# A minibinder against ATP synthase subunit delta

The starting design is a helical minibinder of 78 residues that rests its third and fourth helices on a helical face of ATP synthase subunit delta from Methylobacillus flagellatus. All structures and outcomes described here come from computation, and none from experiment.

Target sequence: MAEAITIARPYAVAVYRLAKEKNALADWSQMLALAAAIAADEQMRAFIDNPKVDAADLERVFLSVSGDRLNEAGTNLIKLLVEYGRLSILPEIAAAFEALKAQDEGVLEAEITAAVQPSDAEFSAIVKRLEAKFGKKVEASVKVDPEIIGGIKIVVGDTVIDASVRGQLQELAYTLKG

Starting binder sequence: GKEELIKEYKEHGKELIKEMPERKEEIEKYEKLFIEKVKKGIISEKMAKFIVEEMARLIKVGDYPAAFIVAKYIIDEN

Backbone model:
């Protein structure tokens, strides 16, 4: 059991990150809950563990039972798990996915929109100031939008910070009460 | 930036090939795909950073198959 959770974690982390970027966390929760329930079924467990069942039959039967309730990415996850002999850890993958959702509620997502790509030093300084302001770890991405007239726009959760390019770090510090 | 992340991915690929030489061709295939999709913006810089950092973490603990599998799945799904 401890080994199964350890093996499952990388898959859960990968799926979690994909789901978060595509704003599909709820869809993935539902798909993983279904997949875990199918994998936990006594008859399905016996089928998965049967050495006479080859990968092609296992994939076909599992996907048949899941019906249309898995989208393309979910279907591809099942195929990957069959390929690597890891289908049986779906309950652990689902559990680890839900744990990641619960843990992530303490991390703020930031989108930084600027007319030009900030330097690594400027990016790090912005992130550090945001973390100080909000008291939480900040994961930031940069979007380059030439239509921004010399300004920088930062969206953190539901907060929008709009500052001019001149004195950006100084003005950001004042705005964040740093 | 993108160039630094591509460089780091290539470093991870070398380590994966060293530890899993039987998967060399597949590892090289996904390196080309990663670079292409990052340069085209199909894989965001944020997702590219995640892939590179997660690979590093798994390589550090010696889970070389998982390091490659995680990268492969995310690259394919983008």
């Amino acid at each position: 059991m401890a080994e199964a959770i350890t093996i499952a974690r990388p898959y859960a982390v990968a799926v979690y990150r994909l789901a978060k970027e595509k704003n599909a966390l709820a869809d993935w929760s539902q798909m993983l809950a279904l997949a875990a329930a199918i994998a936990a079924d006594e008859q399905m467990r016996a089928f998965i563990d049967n050495p006479k069942v080859d990968a092609a039959d296992l994939e076909r039967v599992f996907l048949s039972v899941s019906g249309d309730r898995l989208n393309e990415a979910g279907t591809n996850l099942i195929k990957l798990l069959v390929e690597y002999g890891r289908l049986s850890i779906l309950p652990e993958i689902a559990a680890a996915f839900e744990a990641l959702k619960a843990q992530d509620e303490g991390v703020l997502e930031a989108e930084i929109t600027a007319a030009v790509q900030p330097s690594d030093a400027e990016f790090s300084a912005i992130v550090k100031r945001l973390e100080a302001k909000f008291g939480k770890k900040v994961e930031a991405s940069v979007k380059v939008d030439p239509e921004i007239i010399g300004g920088i726009k930062i969206v953190v959760g539901d907060t929008v910070i709009d500052a001019s390019v001149r004195g950006q770090l100084q003005e950001l510090a004042y705005t964040l009460k740093g | 930036g993108k160039e630094e992340l591509i460089k780091e991915y290539k470093e991870h690929g070398k380590e994966l090939i060293k530890e899993m030489p039987e998967r060399k061709e597949e590892i090289e295939k996904y390196e080309k795909l990663f670079i292409e999709k990052v340069k085209k913006g199909i894989i965001s810089e944020k997702m590219a950073k995640f892939i590179v950092e997660e690979m590093a973490r798994l390589i550090k603990v010696g889970d070389y198959p998982a390091a490659f599998i995680v990268a492969k799945y995310i690259i394919d799904e983008n």

On the binder's helix 3, Met47, Phe50 and Leu58 cover a target stretch that includes Pro10, Val13, Ala14, Arg17 and Glu21. On helix 4, Ala66, Val70 and Ile74 meet the target's Pro10 and Ala14, while Ile69 and Tyr73 lie on either side of its Leu80. Polar links surround these contacts: binder Arg23 to target Tyr84, Ser44 to Glu21, Lys46 to Glu109, Lys72 to Glu83 and Glu77 to Asn76.

Each mutant carries one swap in the binder and is compared with the template, meaning the best design up to that point. The starting design is the first template.

## R23L

The R23L mutant is classed as affinity-neutral in the prediction. Arg23, in a binder loop, lies against the target's Tyr84 and hydrogen-bonds to it, whereas leucine makes no lasting contact with the target. Giving up both interactions costs nothing apparent, which suggests that this link contributes little in the starting design. The template keeps Arg23.

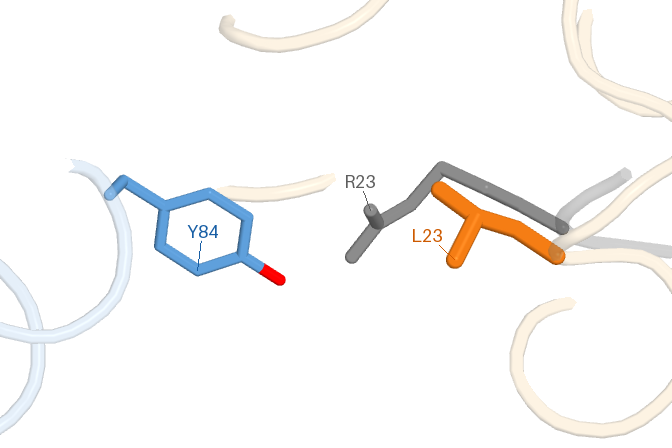
R23L beside target Tyr84, with the old side chain in gray, the new one in orange and the target's residues in blue. Only one of the repeated predictions is pictured each time, with dashes for its possible hydrogen bonds; some don't hold up in repeat predictions, and the text doesn't count them.

## Y73T

Between Y73T and the template, the predicted binding advantage goes to the template. Tyr73, on binder helix 4, fits among the target's Leu18, Asn76, Leu77 and Leu80 and hydrogen-bonds to the backbone of its Ala73. With threonine, the complex cannot be modelled reliably, so the new contacts are unknown. A short, partly polar side chain plausibly leaves this leucine-lined patch poorly covered. Tyr73 stays.

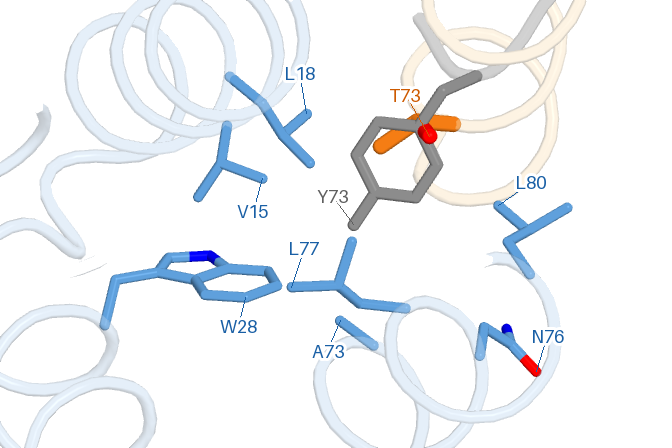
Y73T among target Leu18, Ala73, Asn76, Leu77 and Leu80.

## I69Q

The I69Q mutant is predicted to bind far more avidly than the template. Ile69, on binder helix 4, nestles against the target's Tyr11, Leu80 and Tyr84. Glutamine keeps all three contacts and adds hydrogen bonds to Tyr11 and the backbone of Leu80. Its methylene groups can lie along a nonpolar surface while its amide reaches polar partners that isoleucine cannot satisfy.

Nearby, binder Asp63 gains a salt bridge with target Arg86, and binder Pro65 and Ala66 settle against target Tyr84 and Tyr11, respectively. The benefit may therefore reflect both the new hydrogen bonds and a closer seating of helix 4. This mutant becomes the template.

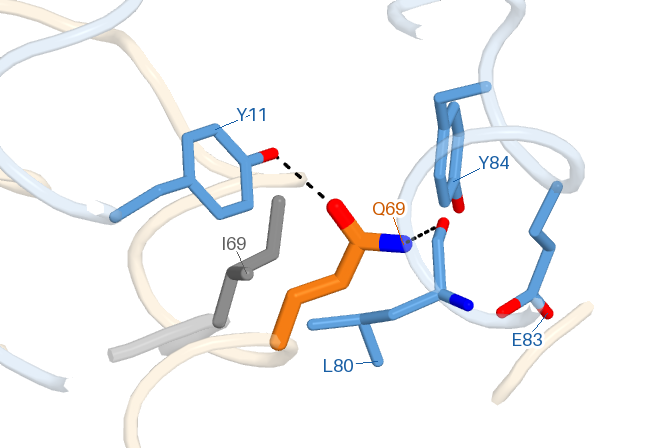
I69Q with target Tyr11, Leu80, Glu83 and Tyr84.

## R23E

After R23E, the binder is expected to lose affinity relative to the template. In the Gln69 template, the loop residue Arg23 contacts the target's Glu83 and Tyr84, forming a salt bridge with the first and a hydrogen bond with the second. Glutamate only grazes Tyr84, and binder Pro65 and Ala66 lose their contacts with the target's tyrosines.

Since leucine was tolerated here, albeit in the earlier template, the trouble may be less the missing arginine than the negative charge placed near Glu83. The swap is dropped.

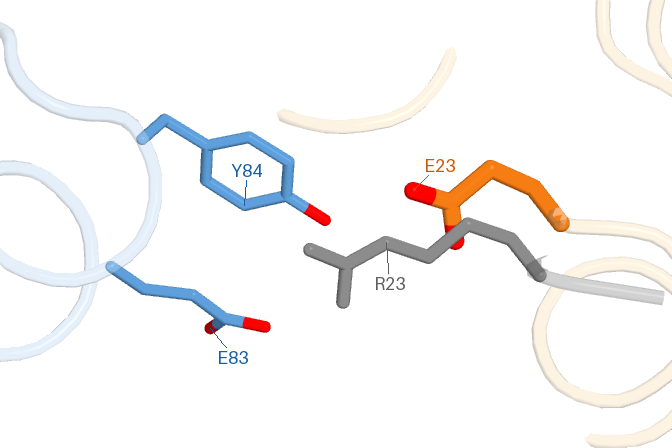
R23E next to target Glu83 and Tyr84.

## P65Y

Relative to the template, P65Y weakens the modelled interaction. Pro65, near the start of binder helix 4, rests on the target's Tyr84, and so does the tyrosine that replaces it. The contacts do not account for the loss. Proline often suits the first turn of a helix, so local shape may matter, but that is conjecture. Pro65 is retained.

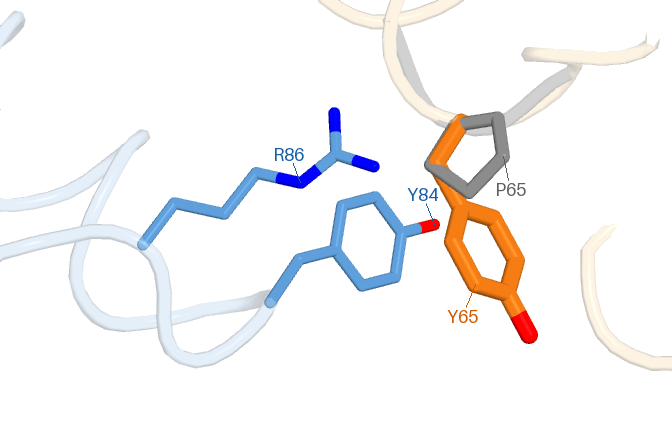
P65Y near target Tyr84 and Arg86.

## F50A

The predicted effect of F50A on affinity is strongly detrimental. Phe50 extends from binder helix 3 across the target's Val13, Ala14 and Arg17. Alanine reaches only Arg17, and binder Ala66 also loses contact with target Pro10. Valine and alanine are small, leaving a nonpolar surface that a broad ring can cover and a methyl group cannot. That lost coverage is the likely cause, and Phe50 stays.

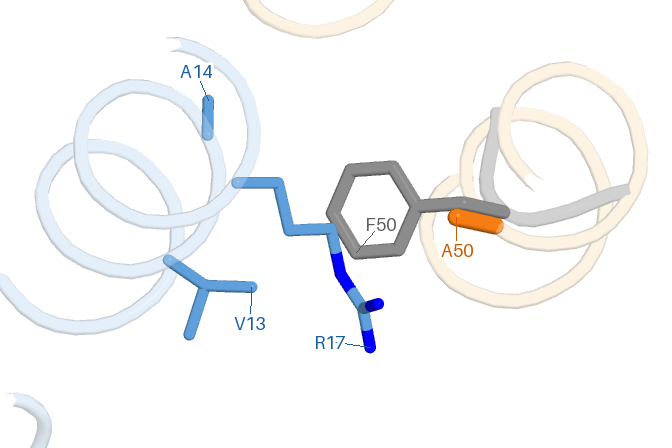
F50A over target Val13, Ala14 and Arg17.

## L58P

The calculation classes the L58P mutant as affinity-neutral. Leucine and proline at this position in binder helix 3 both touch the target's Pro10, and in the mutant binder Glu54 also comes to rest on target Val13. Either nonpolar side chain seems enough to maintain the contact. Proline inside a helix normally threatens the fold, so this tolerance deserves caution. The template keeps Leu58.

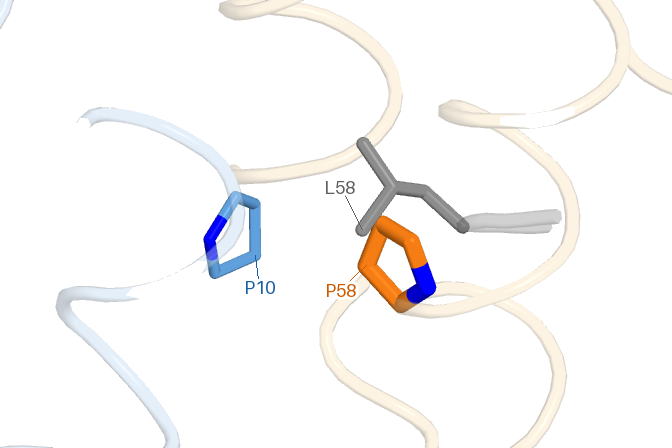
L58P against target Pro10.

## Y73R

In computed binding, the template has a large advantage over Y73R. The swap removes the ring that binder Tyr73 holds against the target's Leu18, Leu77 and Leu80, and no trustworthy binding arrangement emerges for the mutant. Arginine has ample length, but its charged tip would probably be costly to bury among leucines. Together with Y73T, this suggests that the position needs a substantial nonpolar side chain. Arginine is not adopted.

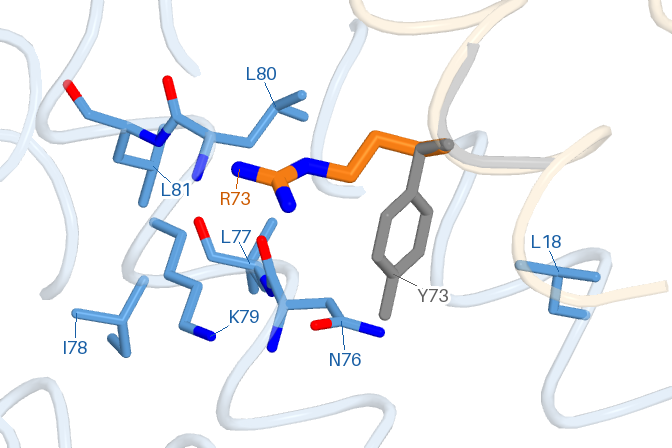
Y73R laid onto the template's pose, near target Leu18, Asn76, Leu77 and Leu80.

## E77F

The E77F mutant is likely, by prediction, to bind much less avidly than the template. Glu77, at the end of binder helix 4, lies against the target's Leu18 and Ala73 and hydrogen-bonds to its Asn76, with a further backbone hydrogen bond to its Lys22. The mutant's position on the target is too uncertain to read contacts from. Phenylalanine cannot replace the side-chain bond to Asn76, and its ring may also be too bulky here. Glu77 remains.

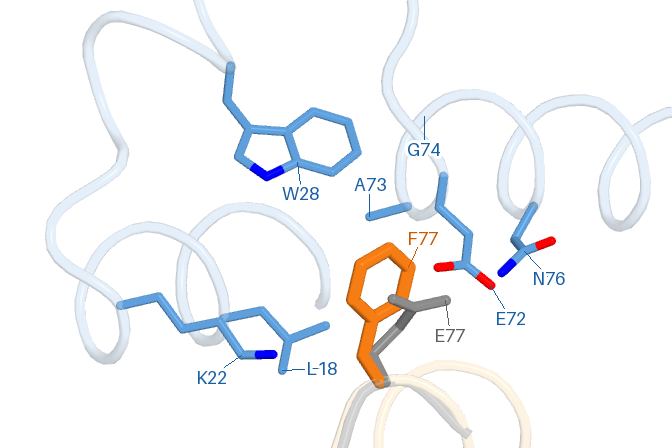
E77F laid onto the template's pose, near target Leu18, Lys22, Ala73 and Asn76.

## E77T

With E77T, the binder is expected to show a large loss in affinity relative to the template. Threonine still touches the target's Leu18 but loses Ala73 and the hydrogen bonds with Asn76 and Lys22. Binder Ile74 also parts from target Ala14.

A small polar residue thus fares badly where a large aromatic one did too, so bulk alone cannot explain both results. The position appears to need glutamate's combination of reach and a hydrogen-bonding tip. The template is unchanged.

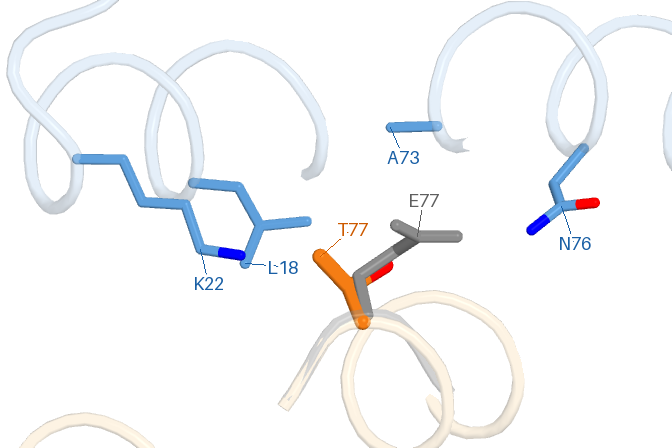
E77T with target Leu18, Lys22, Ala73 and Asn76.

## Y73L

Compared with the template, Y73L makes the predicted interaction stronger. Of the contacts made by binder Tyr73, leucine retains only the target's Leu80, giving up Leu18, Asn76, Leu77 and the hydrogen bond to the Ala73 backbone. Elsewhere, binder Asn78 gains a hydrogen bond to target Lys22, while binder Ile74 loses touch with target Ala14.

The contacts alone do not explain the gain. One reading that also fits threonine and arginine is that the site favors a nonpolar side chain of moderate size, and that leucine lets the end of helix 4 settle more comfortably than tyrosine does. This mutant, carrying Gln69 and Leu73, becomes the template.

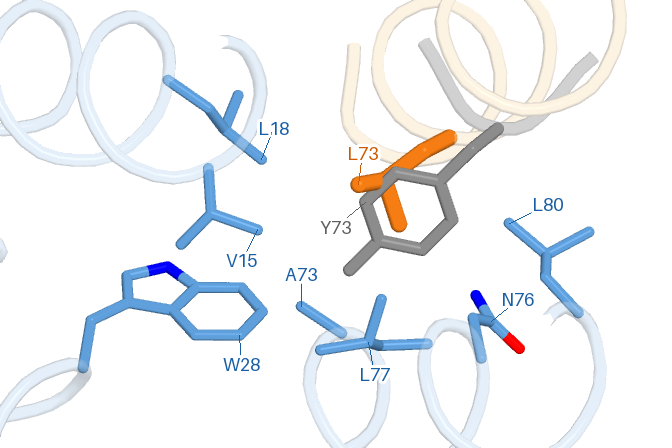
Y73L among target Leu18, Ala73, Asn76, Leu77 and Leu80.

## E54Q

No effect on affinity is expected from E54Q. Glu54, on binder helix 3, just brushes the target's Pro10, and glutamine brushes Val13 instead. The hydrogen bond from binder Ser44 to target Glu21 disappears without an evident penalty. Position 54 seems too lightly engaged for the removal of its charge to matter, and the template keeps glutamate.

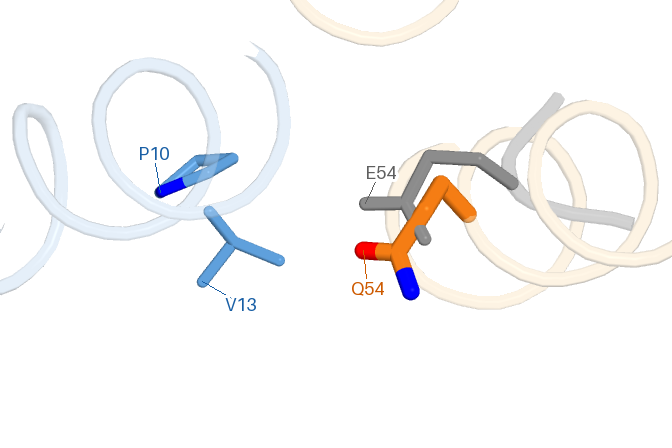
E54Q near target Pro10 and Val13.

## I27A

I27A falls in the affinity-neutral class of predictions. Neither isoleucine nor alanine at this position on binder helix 2 makes a persistent target contact, which probably explains the result. Binder Lys72 no longer leans on target Leu80, but the overall outcome is much the same. This says little about the stability of the binder alone, which trimming a hydrophobic residue could affect. Ile27 stays.

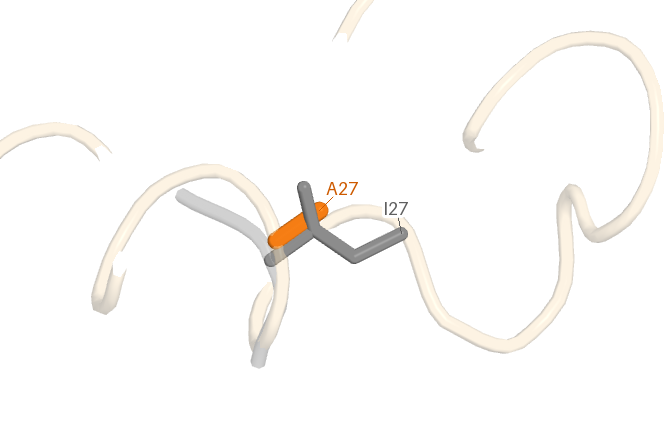
I27A, with no target residue close enough to be drawn.

## Q69A

Against Q69A, the template holds a wide advantage in predicted binding. In the current template, binder Gln69 hydrogen-bonds to the target's Tyr11, Glu83 and Leu80 backbone while lying against Tyr11, Leu80 and Tyr84. Alanine keeps only a nonpolar contact with Tyr11.

This swap removes packing and hydrogen bonds together, so it cannot separate their contributions. It does argue that the earlier I69Q gain came from what glutamine supplies, and not merely from removing a bulky isoleucine. Gln69 is retained.

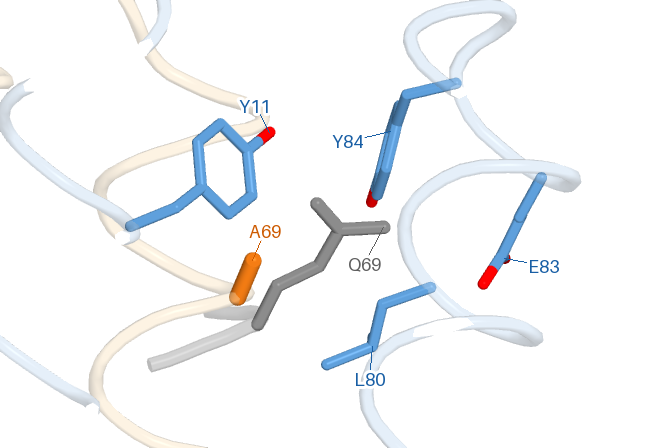
Q69A with target Tyr11, Leu80, Glu83 and Tyr84.

## I43L

The I43L mutant is expected to bind about as well as the template. The position lies in a binder loop, and neither isomer holds a contact with the target. The neighboring Ser44 loses its hydrogen bond to target Glu21, and binder Lys46 moves away from the similarly charged target Arg17. These changes may offset each other or may both be minor, as the result for E54Q suggests for the Ser44 bond. The template keeps Ile43.

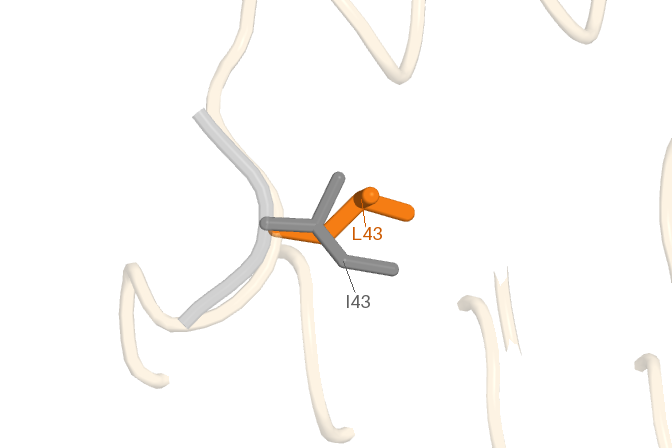
I43L, with no target residue near enough to appear.

## E28K

After E28K, the binder's predicted affinity is on a par with the template's. The swap reverses a charge on binder helix 2, where neither glutamate nor lysine engages the target. Unlike position 23, which lies beside the target's Glu83, this site apparently has no partner close enough for the sign of its charge to matter. Glu28 remains.

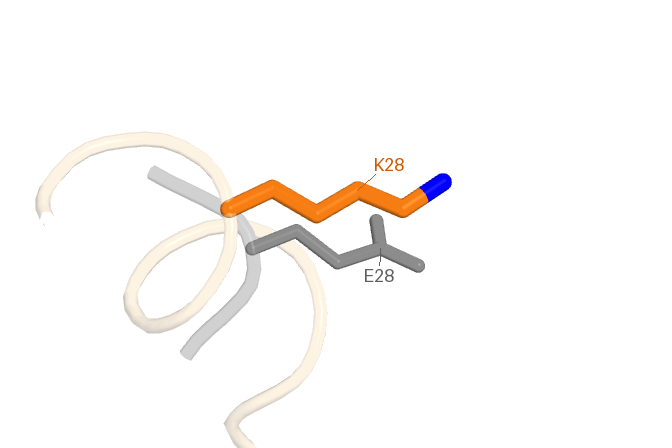
E28K, with no target residue within drawing range.

## Q69K

Relative to the template, Q69K makes the computed interaction much weaker. Binder Gln69 sits among the target's Tyr11, Leu80, Glu83 and Tyr84, and with lysine in its place the model finds no dependable placement for the binder.

Lysine might seem a natural partner for Glu83, but its ammonium group only donates hydrogen bonds and is costly to shield from water. Glutamine's neutral amide both donates and accepts. The results for isoleucine, alanine and lysine together suggest that this site wants reach and an uncharged polar tip. The swap is dropped.

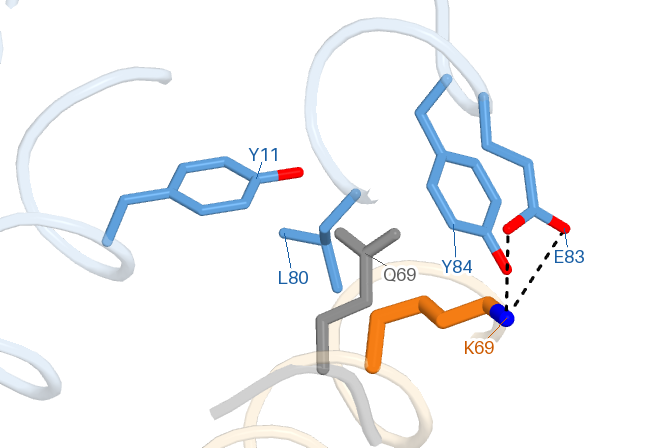
Q69K laid among target Tyr11, Leu80, Glu83 and Tyr84.

## M47F

M47F is predicted to be strongly detrimental to affinity. Met47, on binder helix 3, lies along the target's Arg17 and Glu21. Phenylalanine keeps both contacts and adds Leu18, so no missing contact explains the decline. A rigid ring may fit less well than flexible methionine beside these long, charged side chains. Met47 stays.

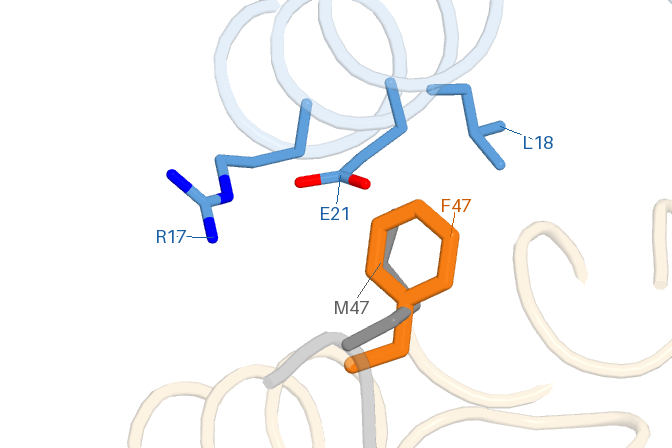
M47F against target Arg17, Leu18 and Glu21.

## The resulting design

The best design overall carries I69Q and Y73L. It is predicted to bind far better than the starting design, and its interface is modelled with confidence.

Final binder sequence: GKEELIKEYKEHGKELIKEMPERKEEIEKYEKLFIEKVKKGIISEKMAKFIVEEMARLIKVGDYPAAFQVAKLIIDEN

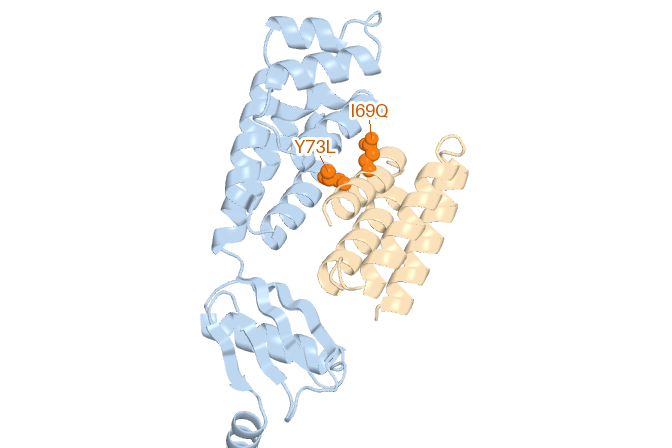
The whole final complex, with the target in pale blue, the binder in pale orange and the side chains changed by I69Q and Y73L as orange spheres.

## What this target wants from a binder

The predictions favor an interface carried by binder positions 47 and 50 on helix 3 and positions 69, 73 and 77 on helix 4. Position 50 does well with a broad nonpolar side chain over the target's Val13, Ala14 and Arg17, and position 47 with flexible methionine along its Arg17 and Glu21. Position 69 favors glutamine, which both packs and hydrogen-bonds among the target's Tyr11, Leu80, Glu83 and Tyr84. Position 73 favors leucine against target Leu80, and position 77 a glutamate that reaches target Asn76.

The models discourage alanine at binder positions 50 and 69, positive charge at 69 and 73, threonine at 73 and 77, and aromatic replacements at 47, 65 and 77. They also disfavor an acidic residue at 23, near the target's Glu83. Binder positions 27, 28, 43, 54 and 58 each tolerate the one swap tried, without a predicted gain. Across the interface, a side chain's fit and chemistry appear to matter more than how many target residues it touches.